The target is 8-oxo-dGTP diphosphatase from Legionellales.

Target sequence: MDVAVGVIINAQQQVLITQRPPNVDCGGQWEFPGGKIEPGERPTQALTRELKEELGIESIDASFLFTITIHSDTQLLKLHVYLVNSYKGQPTCCEQQEDLRWVAITHLKKYDFPKANHKILQYLAGQF

Starting binder sequence: MSFLQKMEIALAVLIYVIRRLLRKTKNPFLRFLKREFLKEVERELRDTKRARKKGGEKKKSGKMRFVFKDGNTRIEIELSVEEQ

Structure prediction before any mutation:
């Protein structure tokens, strides 16, 4: 399973994180926006689609940062992480997110993460 | 955005992602990944911050690849950052 993840940076060099709704798996957890890459999509196409759906932003210009691939007997997971260089619109919670915040990268560790509660692969698959 | 600025962002985000994914894991392989790999990435982040402070933008791209394998599990991390 392939997942596209967007690192969106503002003029104050803060990144955008979103909070999962409380009644879903990993509810209340903070994450970078993004989602599953569908068949026939390039990672940047998936990112553009997901950012419009989740945040209402468009005209995404993004550059690659890194991938993380986890390969096990039962599953293959790949995260494709992109820096969003520019976009149009103002990010808002458009898909049931509990909240969104702009945070300095150095402050990301302050954000409360629910306990690791399920399969490691689910965390990787669902969060970026 | 400059190469060194992008590299700092990439490394900081990678550290955050790895820490989040491996928070409170008891799996020995994943605990090893968290401790040893993060030490290396944090060192690269500090080196990148120092280079930015000195104002030396000499590189235009950078690539890093790490592969960990433990039994039937393989973790591969590929970072590729370019100016532009």
């Amino acid at each position: 399973m392939d997942v596209a993840v967007g690192v969106i940076i503002n003029a104050q060099q803060q990144v955008l994180i979103t909070q999962r709704p409380p009644n879903v798996d990993c509810g209340g957890q903070w994450e970078f926006p993004g989602g599953k890459i569908e068949p026939g999509e390039r990672p940047t196409q998936a990112l553009t689609r997901e950012l419009k759906e989740e945040l209402g932003i468009e005209s995404i210009d993004a550059s690659f940062l890194f991938t993380i691939t986890i390969h096990s007997d039962t599953q293959l997971l790949k995260l494709h992480v992109y820096l969003v260089n520019s976009y149009k619109g103002q990010p808002t919670c458009c898909e049931q997110q509990e909240d969104l915040r702009w945070v300095a990268i150095t402050h990301l560790k302050k954000y409360d993460f629910p306990k690791a509660n399920h399969k490691i692969l689910q965390y990787l698959a669902g969060q970026f | 955005m400059s190469f060194l600025q992008k590299m700092e962002i990439a490394l900081a985000v990678l550290i955050y992602v790895i820490r989040r994914l491996l928070r409170k894991t008891k799996n020995p392989f994943l605990r090893f990944l968290k401790r040893e790999f993060l030490k290396e990435v944090e060192r690269e982040l500090r080196d990148t911050k120092r280079a930015r402070k000195k104002g030396g933008e000499k590189k235009k791209s950078g690539k890093m690849r790490f592969v960990f394998k433990d039994g039937n599990t393989r973790i591969e991390i590929e970072l590729s950052v370019e100016e532009q």

Every structure and binding outcome here is a computed prediction, and none comes from an experiment.

## Mutant 1

In the binder's first helix, Ala12 grazes target Ile105, Val17 grazes target Phe66, Ile68 and Leu79, and Leu21 rests against target Leu124 and Phe128. In its second strand, Leu79 meets target Phe66. Does A12Y+V17A+L21R+L79V outperform the starting design?

Prediction: No, it falls far short, and the binder cannot be placed reliably. Shrinking two hydrophobic side chains and putting a charge against a greasy surface could each do harm, but the four mutations cannot be separated.

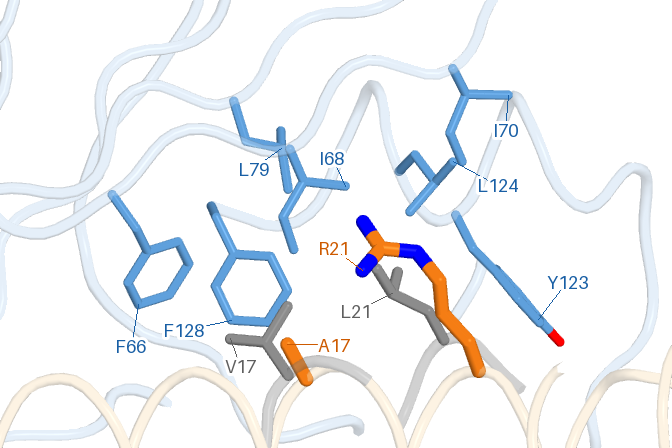
L21R and V17A near target Phe66, Ile68, Leu124 and Phe128, with old side chains gray, new ones orange and target residues blue. The close-ups each come from a single predicted structure, whose polar contacts are dashed; the text counts only contacts that most of the models share.

## Mutant 2

The binder's helical Ala10 and Ala12 lie by target Leu65 and Ile105, respectively. On its second strand, Thr73 brushes target His71 and Ser72, and Glu76 pairs its backbone with target Thr69. Is A10T+A12G+T73R+E76D enhancing, neutral or detrimental for affinity?

Prediction: Strongly detrimental, with no dependable binding arrangement. Glycine tends to loosen helices and aspartate is a poor strand former, so either structural element may suffer.

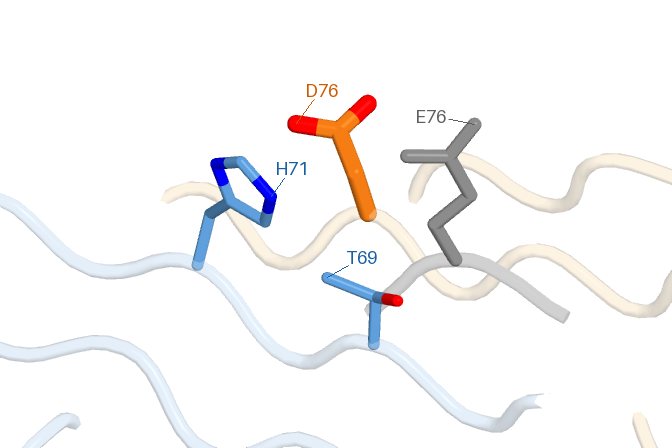
E76D beside target Thr69 and His71.

## Mutant 3

Binder Asn72, in a loop, hydrogen-bonds to target Asp73, while the strand residues Ile77 and Leu79 lie against target Ile68 and Phe66. Binder Leu30, in the second helix, has no lasting target contact. What does L30I+N72S+I77Q+L79K do to recognition?

Prediction: Recognition suffers badly, and the model finds no convincing complex. Two hydrophobic strand residues become polar, which probably suits their nonpolar partners poorly.

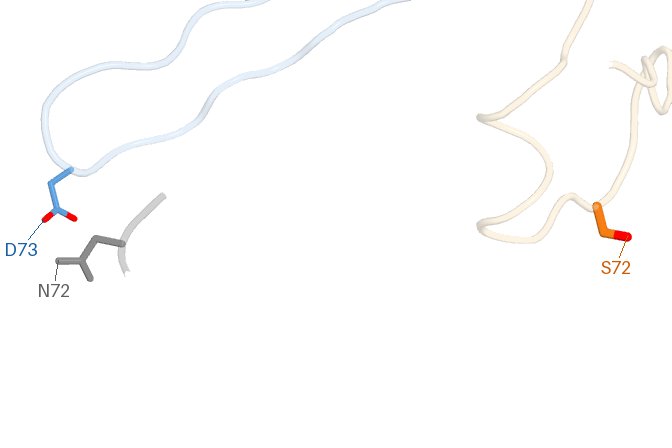
N72S beside target Asp73.

## Mutant 4

Binder Ala10 sits against target Leu65, and binder Leu30 is not a regular part of the interface. If we swap in A10V+L30S, does the binder hold on any differently?

Prediction: Yes, it loses much of its hold, and its placement is uncertain. Both threonine and valine at position 10 now appear in much weaker mutants, suggesting little room for branching. Losing Leu30 could also unsettle the binder's own fold.

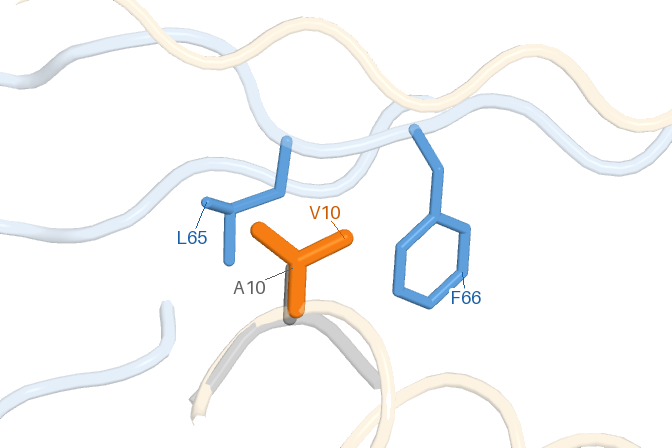
A10V beside target Leu65 and Phe66.

## Mutant 5

Binder Val17 only just reaches target Phe66, Ile68 and Leu79, and Arg52 in the second helix has no regular partner on the target. Binder Glu78 and Ser80 pair their backbones with target Thr67 and Leu65, and Ser80 also meets target Phe64. Should we prioritize V17L+R52I+E78D+S80L for making?

Prediction: Yes, binding rises, and all four mutations carry forward into the best design so far. Binder Leu17 settles against target Phe32, Phe66 and Ile68, plausibly filling space that valine leaves open. Binder Leu80 offers target Phe64 a greasier partner, both backbone pairings persist, and Ile52 stays off the target. No single mutation can take the credit.

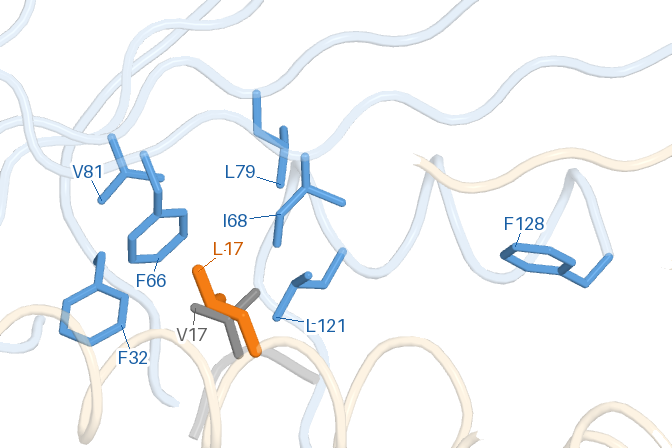
V17L among target Phe32, Phe66, Ile68 and Leu79.

## Mutant 6

In the binder's first helix, Ala12 now contacts target Ile105, and Tyr16 lies against target Phe32 and Leu108. Where does A12I+Y16R land relative to the best design so far?

Prediction: Below it. Binder Ile12 reaches target Ile105 and Leu108, while Arg16 hydrogen-bonds to the backbone of target Leu108 but leaves Phe32. Binder Lys6, Ile9 and Leu21 also lose contacts. The new hydrogen bond seems a poor trade for aromatic packing.

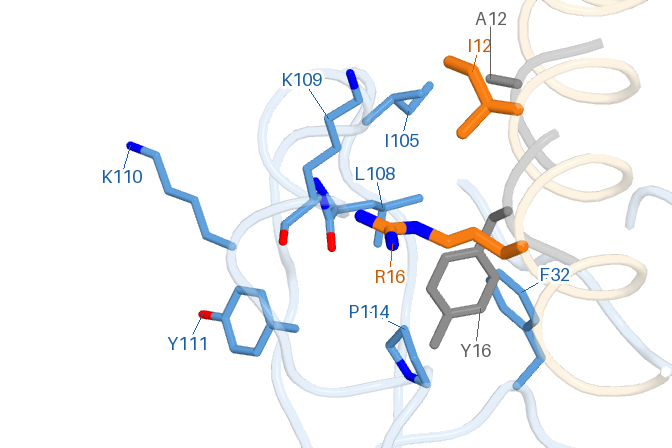
Y16R and A12I near target Phe32, Ile105 and Leu108.

## Mutant 7

Binder Ile9, in the first helix, nestles among target Ile9, Leu83 and Ile105, and binder Leu79 meets target Phe66. Does I9M+L79F outperform the best design so far?

Prediction: No, it underperforms by a wide margin. Binder Met9 adds target Val7 and Leu65 to its neighbors, and Phe79 keeps target Phe66, though binder Leu21 loses target Leu124. These contacts do not explain so large a drop.

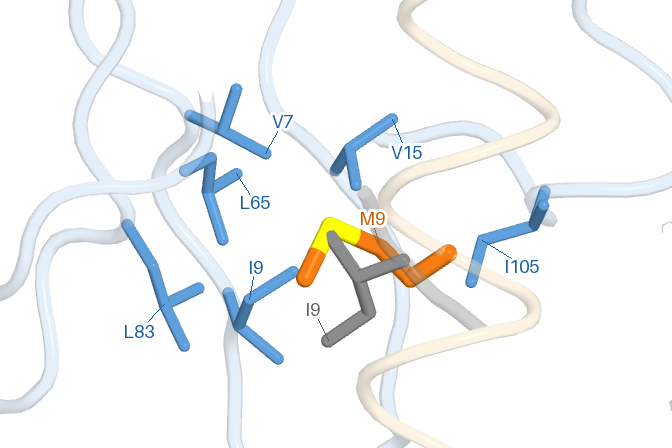
I9M among target Val7, Ile9, Leu65, Leu83 and Ile105.

## Mutant 8

Binder Ala12 touches target Ile105, and Lys49 in the binder's second helix skims target Thr106. How would we classify the effect of A12I+K49R on affinity?

Prediction: Enhancing, and both mutations are kept. Binder Ile12 stays against target Ile105, Arg49 still only skims target Thr106, and binder Leu21 loses target Leu124. Isoleucine may cover its hydrophobic partner better than alanine does, although Arg49 could contribute. This also points to Y16R as the likelier liability in mutant 6.

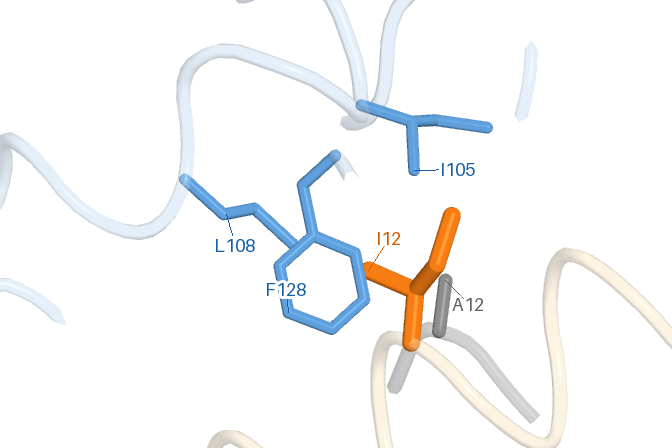
A12I near target Ile105 and Leu108.

## Mutant 9

In the binder's first helix, Val13 contacts target Val7, Phe32 and Phe66, and Leu21 now meets target Ile68 and Ile70. On the binder's strand, Thr73 brushes target His71 and Ser72, while Leu80 touches target Phe64 and pairs with Leu65. How does V13I+L21W+T73Q+L80Y affect recognition?

Prediction: Recognition suffers greatly, and the binder shifts. Its Ile13 trades target Val7 for Ile68, its Trp21 finds no stable contact, and its Gln73 grazes target Asp73. Binder Tyr80 pairs with target Thr67 instead of Leu65. The added bulk may push the strand out of register.

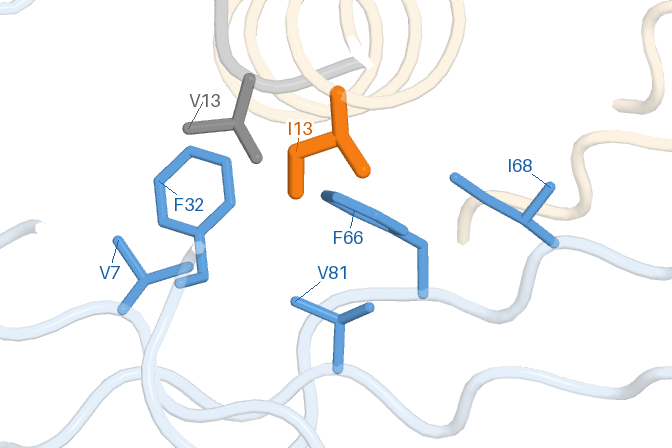
V13I among target Val7, Phe32, Phe66 and Ile68.

## Mutant 10

Binder Tyr16 and Leu79 lean on target Phe32 and Phe66, respectively. With Y16R+L79I, does the binder's hold change?

Prediction: Yes, it weakens sharply, and no trustworthy complex emerges. Arginine again replaces an aromatic ring, while isoleucine moves the branch point of residue 79 next to the backbone. Either could spoil the fit against a phenylalanine.

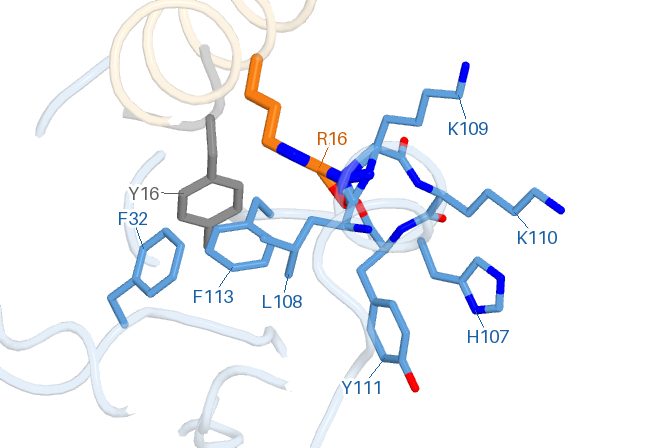
Y16R near target Phe32, Leu108, Tyr111 and Phe113.

## Mutant 11

Leu22, in the binder's first helix, makes no consistent target contact, whereas binder Leu79 rests on target Phe66. Does L22F+L79I deserve priority?

Prediction: No, binding falls steeply. Binder Phe22 stays clear of the target and Ile79 retains target Phe66, but the binder moves. Its Ile9, Ile18 and Val81 lose target Ile105, Ile68 and Leu65, respectively. Leucine's shape at position 79 may help seat both helix and strand, though Phe22 could share the blame.

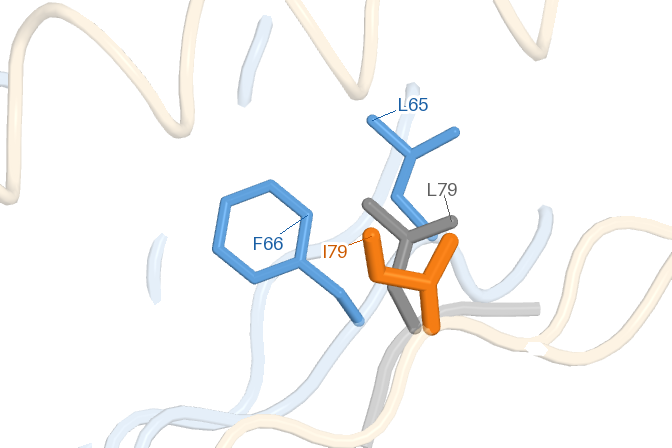
L79I beside target Leu65 and Phe66.

## Mutant 12

Binder Lys6, early in the first helix, touches target Leu83. The binder's Tyr16 and Leu79 meet target Phe32 and Phe66, and its Arg49 grazes target Thr106. Where does K6S+Y16D+R49H+L79M stand against the best design so far?

Prediction: Far below it, without a reliable placement. A short, charged aspartate seems an unlikely substitute for tyrosine on a hydrophobic patch, but the other three mutations cloud the cause.

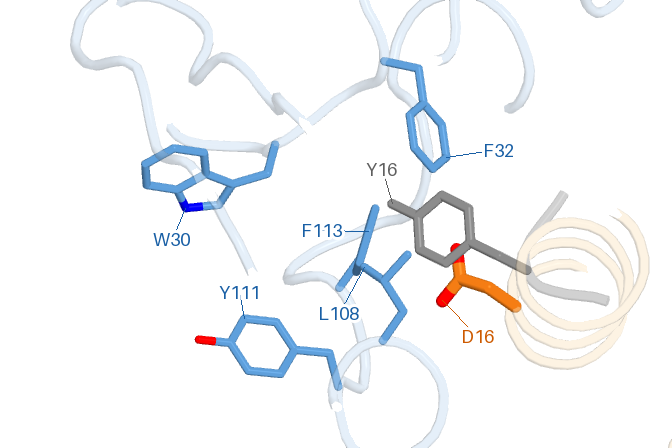
Y16D near target Trp30, Phe32, Leu108 and Tyr111.

## Mutant 13

Asp47, in the binder's second helix, has no persistent target contact, and Ile75 on its second strand lies against target Ile70. Does D47K+I75V outperform the best design so far?

Prediction: No, they perform about alike, so neither mutation is kept. Binder Val75 still reaches target Ile70, and Lys47 stays off the target. Binder Arg23 and Lys24 gain contacts with target Phe113 and Ala125, without evident benefit. Valine, branched and well suited to strands, appears able to do isoleucine's job here.

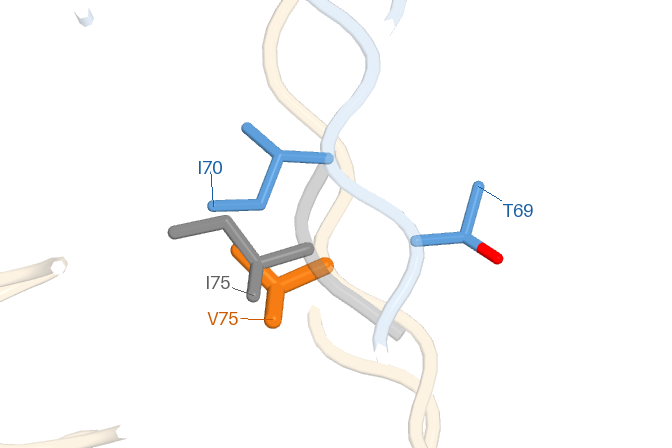
I75V beside target Thr69 and Ile70.

## Mutant 14

Binder Tyr16 contacts target Phe32, and binder Ile75 contacts target Ile70. Is Y16R+I75V enhancing, neutral or detrimental?

Prediction: Severely detrimental. Binder Val75 keeps its partner, but Arg16 leaves target Phe32 for the like-charged Lys109, and binder Val81 loses target Leu65. Since I75V is tolerated in mutant 13, the loss of tyrosine is the probable cause.

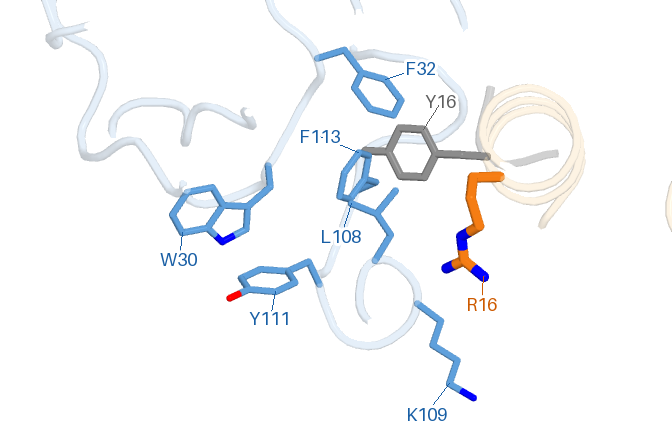
Y16R near target Phe32, Leu108 and Lys109.

## Mutant 15

The binder's Tyr16, Ile75 and Leu79 meet target Phe32, Ile70 and Phe66, respectively, and its Asn72 hydrogen-bonds to target Asp73. What becomes of recognition with Y16F+N72G+I75V+L79I?

Prediction: It deteriorates greatly, and the binder sits in a different arrangement. Its Phe16 touches target Trp30, Glu31 and Phe32, while its Gly72 loses target Asp73. Binder Val75 only brushes target Ile70, His71 and Ser72, and Ile79 moves to target Ile68. A ring at position 16 is not enough here, perhaps because the tyrosine hydroxyl, the loop's hydrogen bond or Leu79 helps fix the orientation.

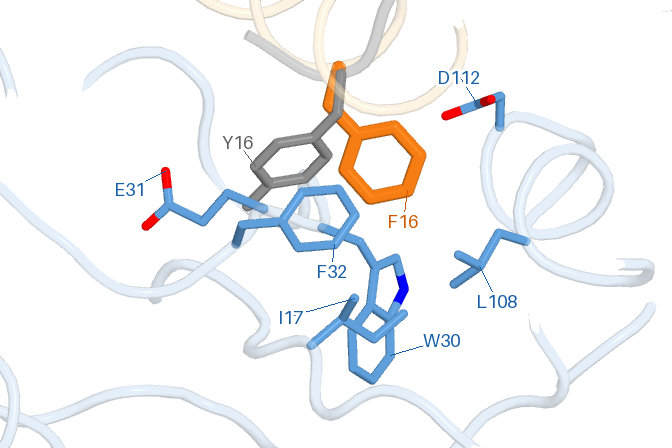
Y16F near target Trp30, Glu31 and Phe32.

## Mutant 16

Asp70, in the binder's first strand, has no regular target contact, and binder Ile75 rests against target Ile70. If we swap in D70S+I75V, does the binder hold on any differently?

Prediction: Yes, it holds on better, and both mutations are kept. Binder Val75 maintains its contact with target Ile70, and Ser70 remains off the interface, so these contacts do not explain the gain. The unchanged outcome of mutant 13 hints at an indirect role for D70S, which is never tested alone.

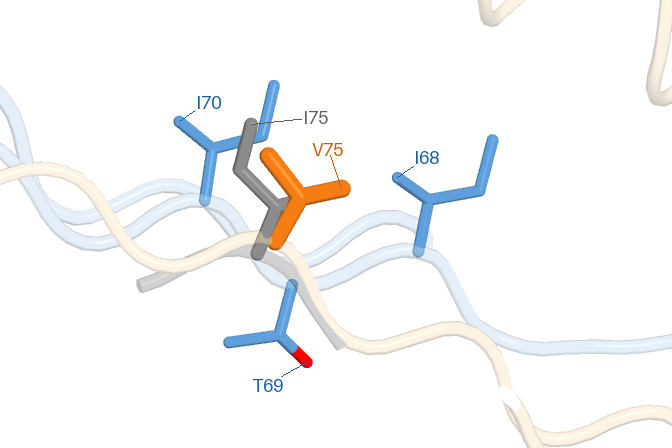
I75V near target Ile68, Thr69 and Ile70.

## What the predictions favor

Mutant 16 is the best design overall, with a confidently modelled interface and far better predicted binding than the start. It carries A12I+V17L+K49R+R52I+D70S+I75V+E78D+S80L.

Final binder sequence: MSFLQKMEIALIVLIYLIRRLLRKTKNPFLRFLKREFLKEVERELRDTRRAIKKGGEKKKSGKMRFVFKSGNTRVEIDLLVEEQ

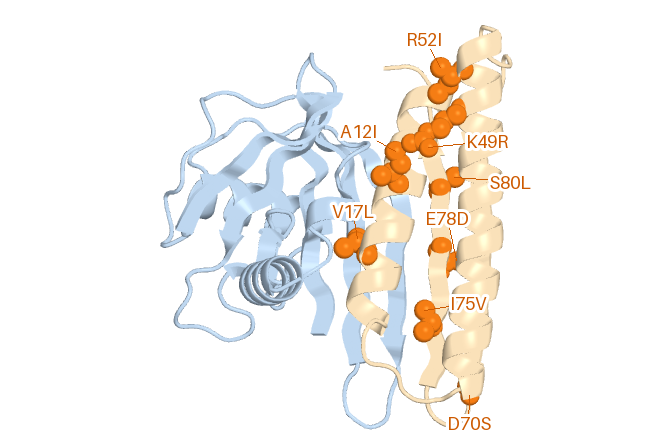
The whole final complex, with the target pale blue, the binder pale orange and side chains that differ from the start as orange spheres.

The predictions favor a binder that lays a hydrophobic helix across target Phe32, Phe66, Ile68 and Ile105 and pairs a strand with the backbone of target Leu65, Thr67, Thr69 and His71.

On the binder's helix, they favor a small Ala10 and aliphatic Ile9, Ile12, Val13, Leu14, Leu17, Ile18 and Leu21. Tyrosine suits position 16: in the final model it contacts target Phe32 and Leu108 and hydrogen-bonds to the backbones of target Trp30 and Tyr111. Nearby, binder Arg20 hydrogen-bonds to target Gln29, and binder Arg23 forms a salt bridge with target Asp112.

Along the binder's strand, they favor valine or isoleucine at 75 against target Ile70, leucine at 79 against target Phe66, and leucine at 80 against target Phe64. In the preceding loop, binder Asn72 supplies a hydrogen bond to target Asp73.

They disfavor charge at binder position 16, branching at 10, arginine or tryptophan at 21, and polar residues on the strand's hydrophobic face. Every mutant replacing binder Tyr16 or Leu79 has weaker predicted binding, even with a close chemical relative. Because mutations always come in groups, these preferences are inferences, best supported at those two positions.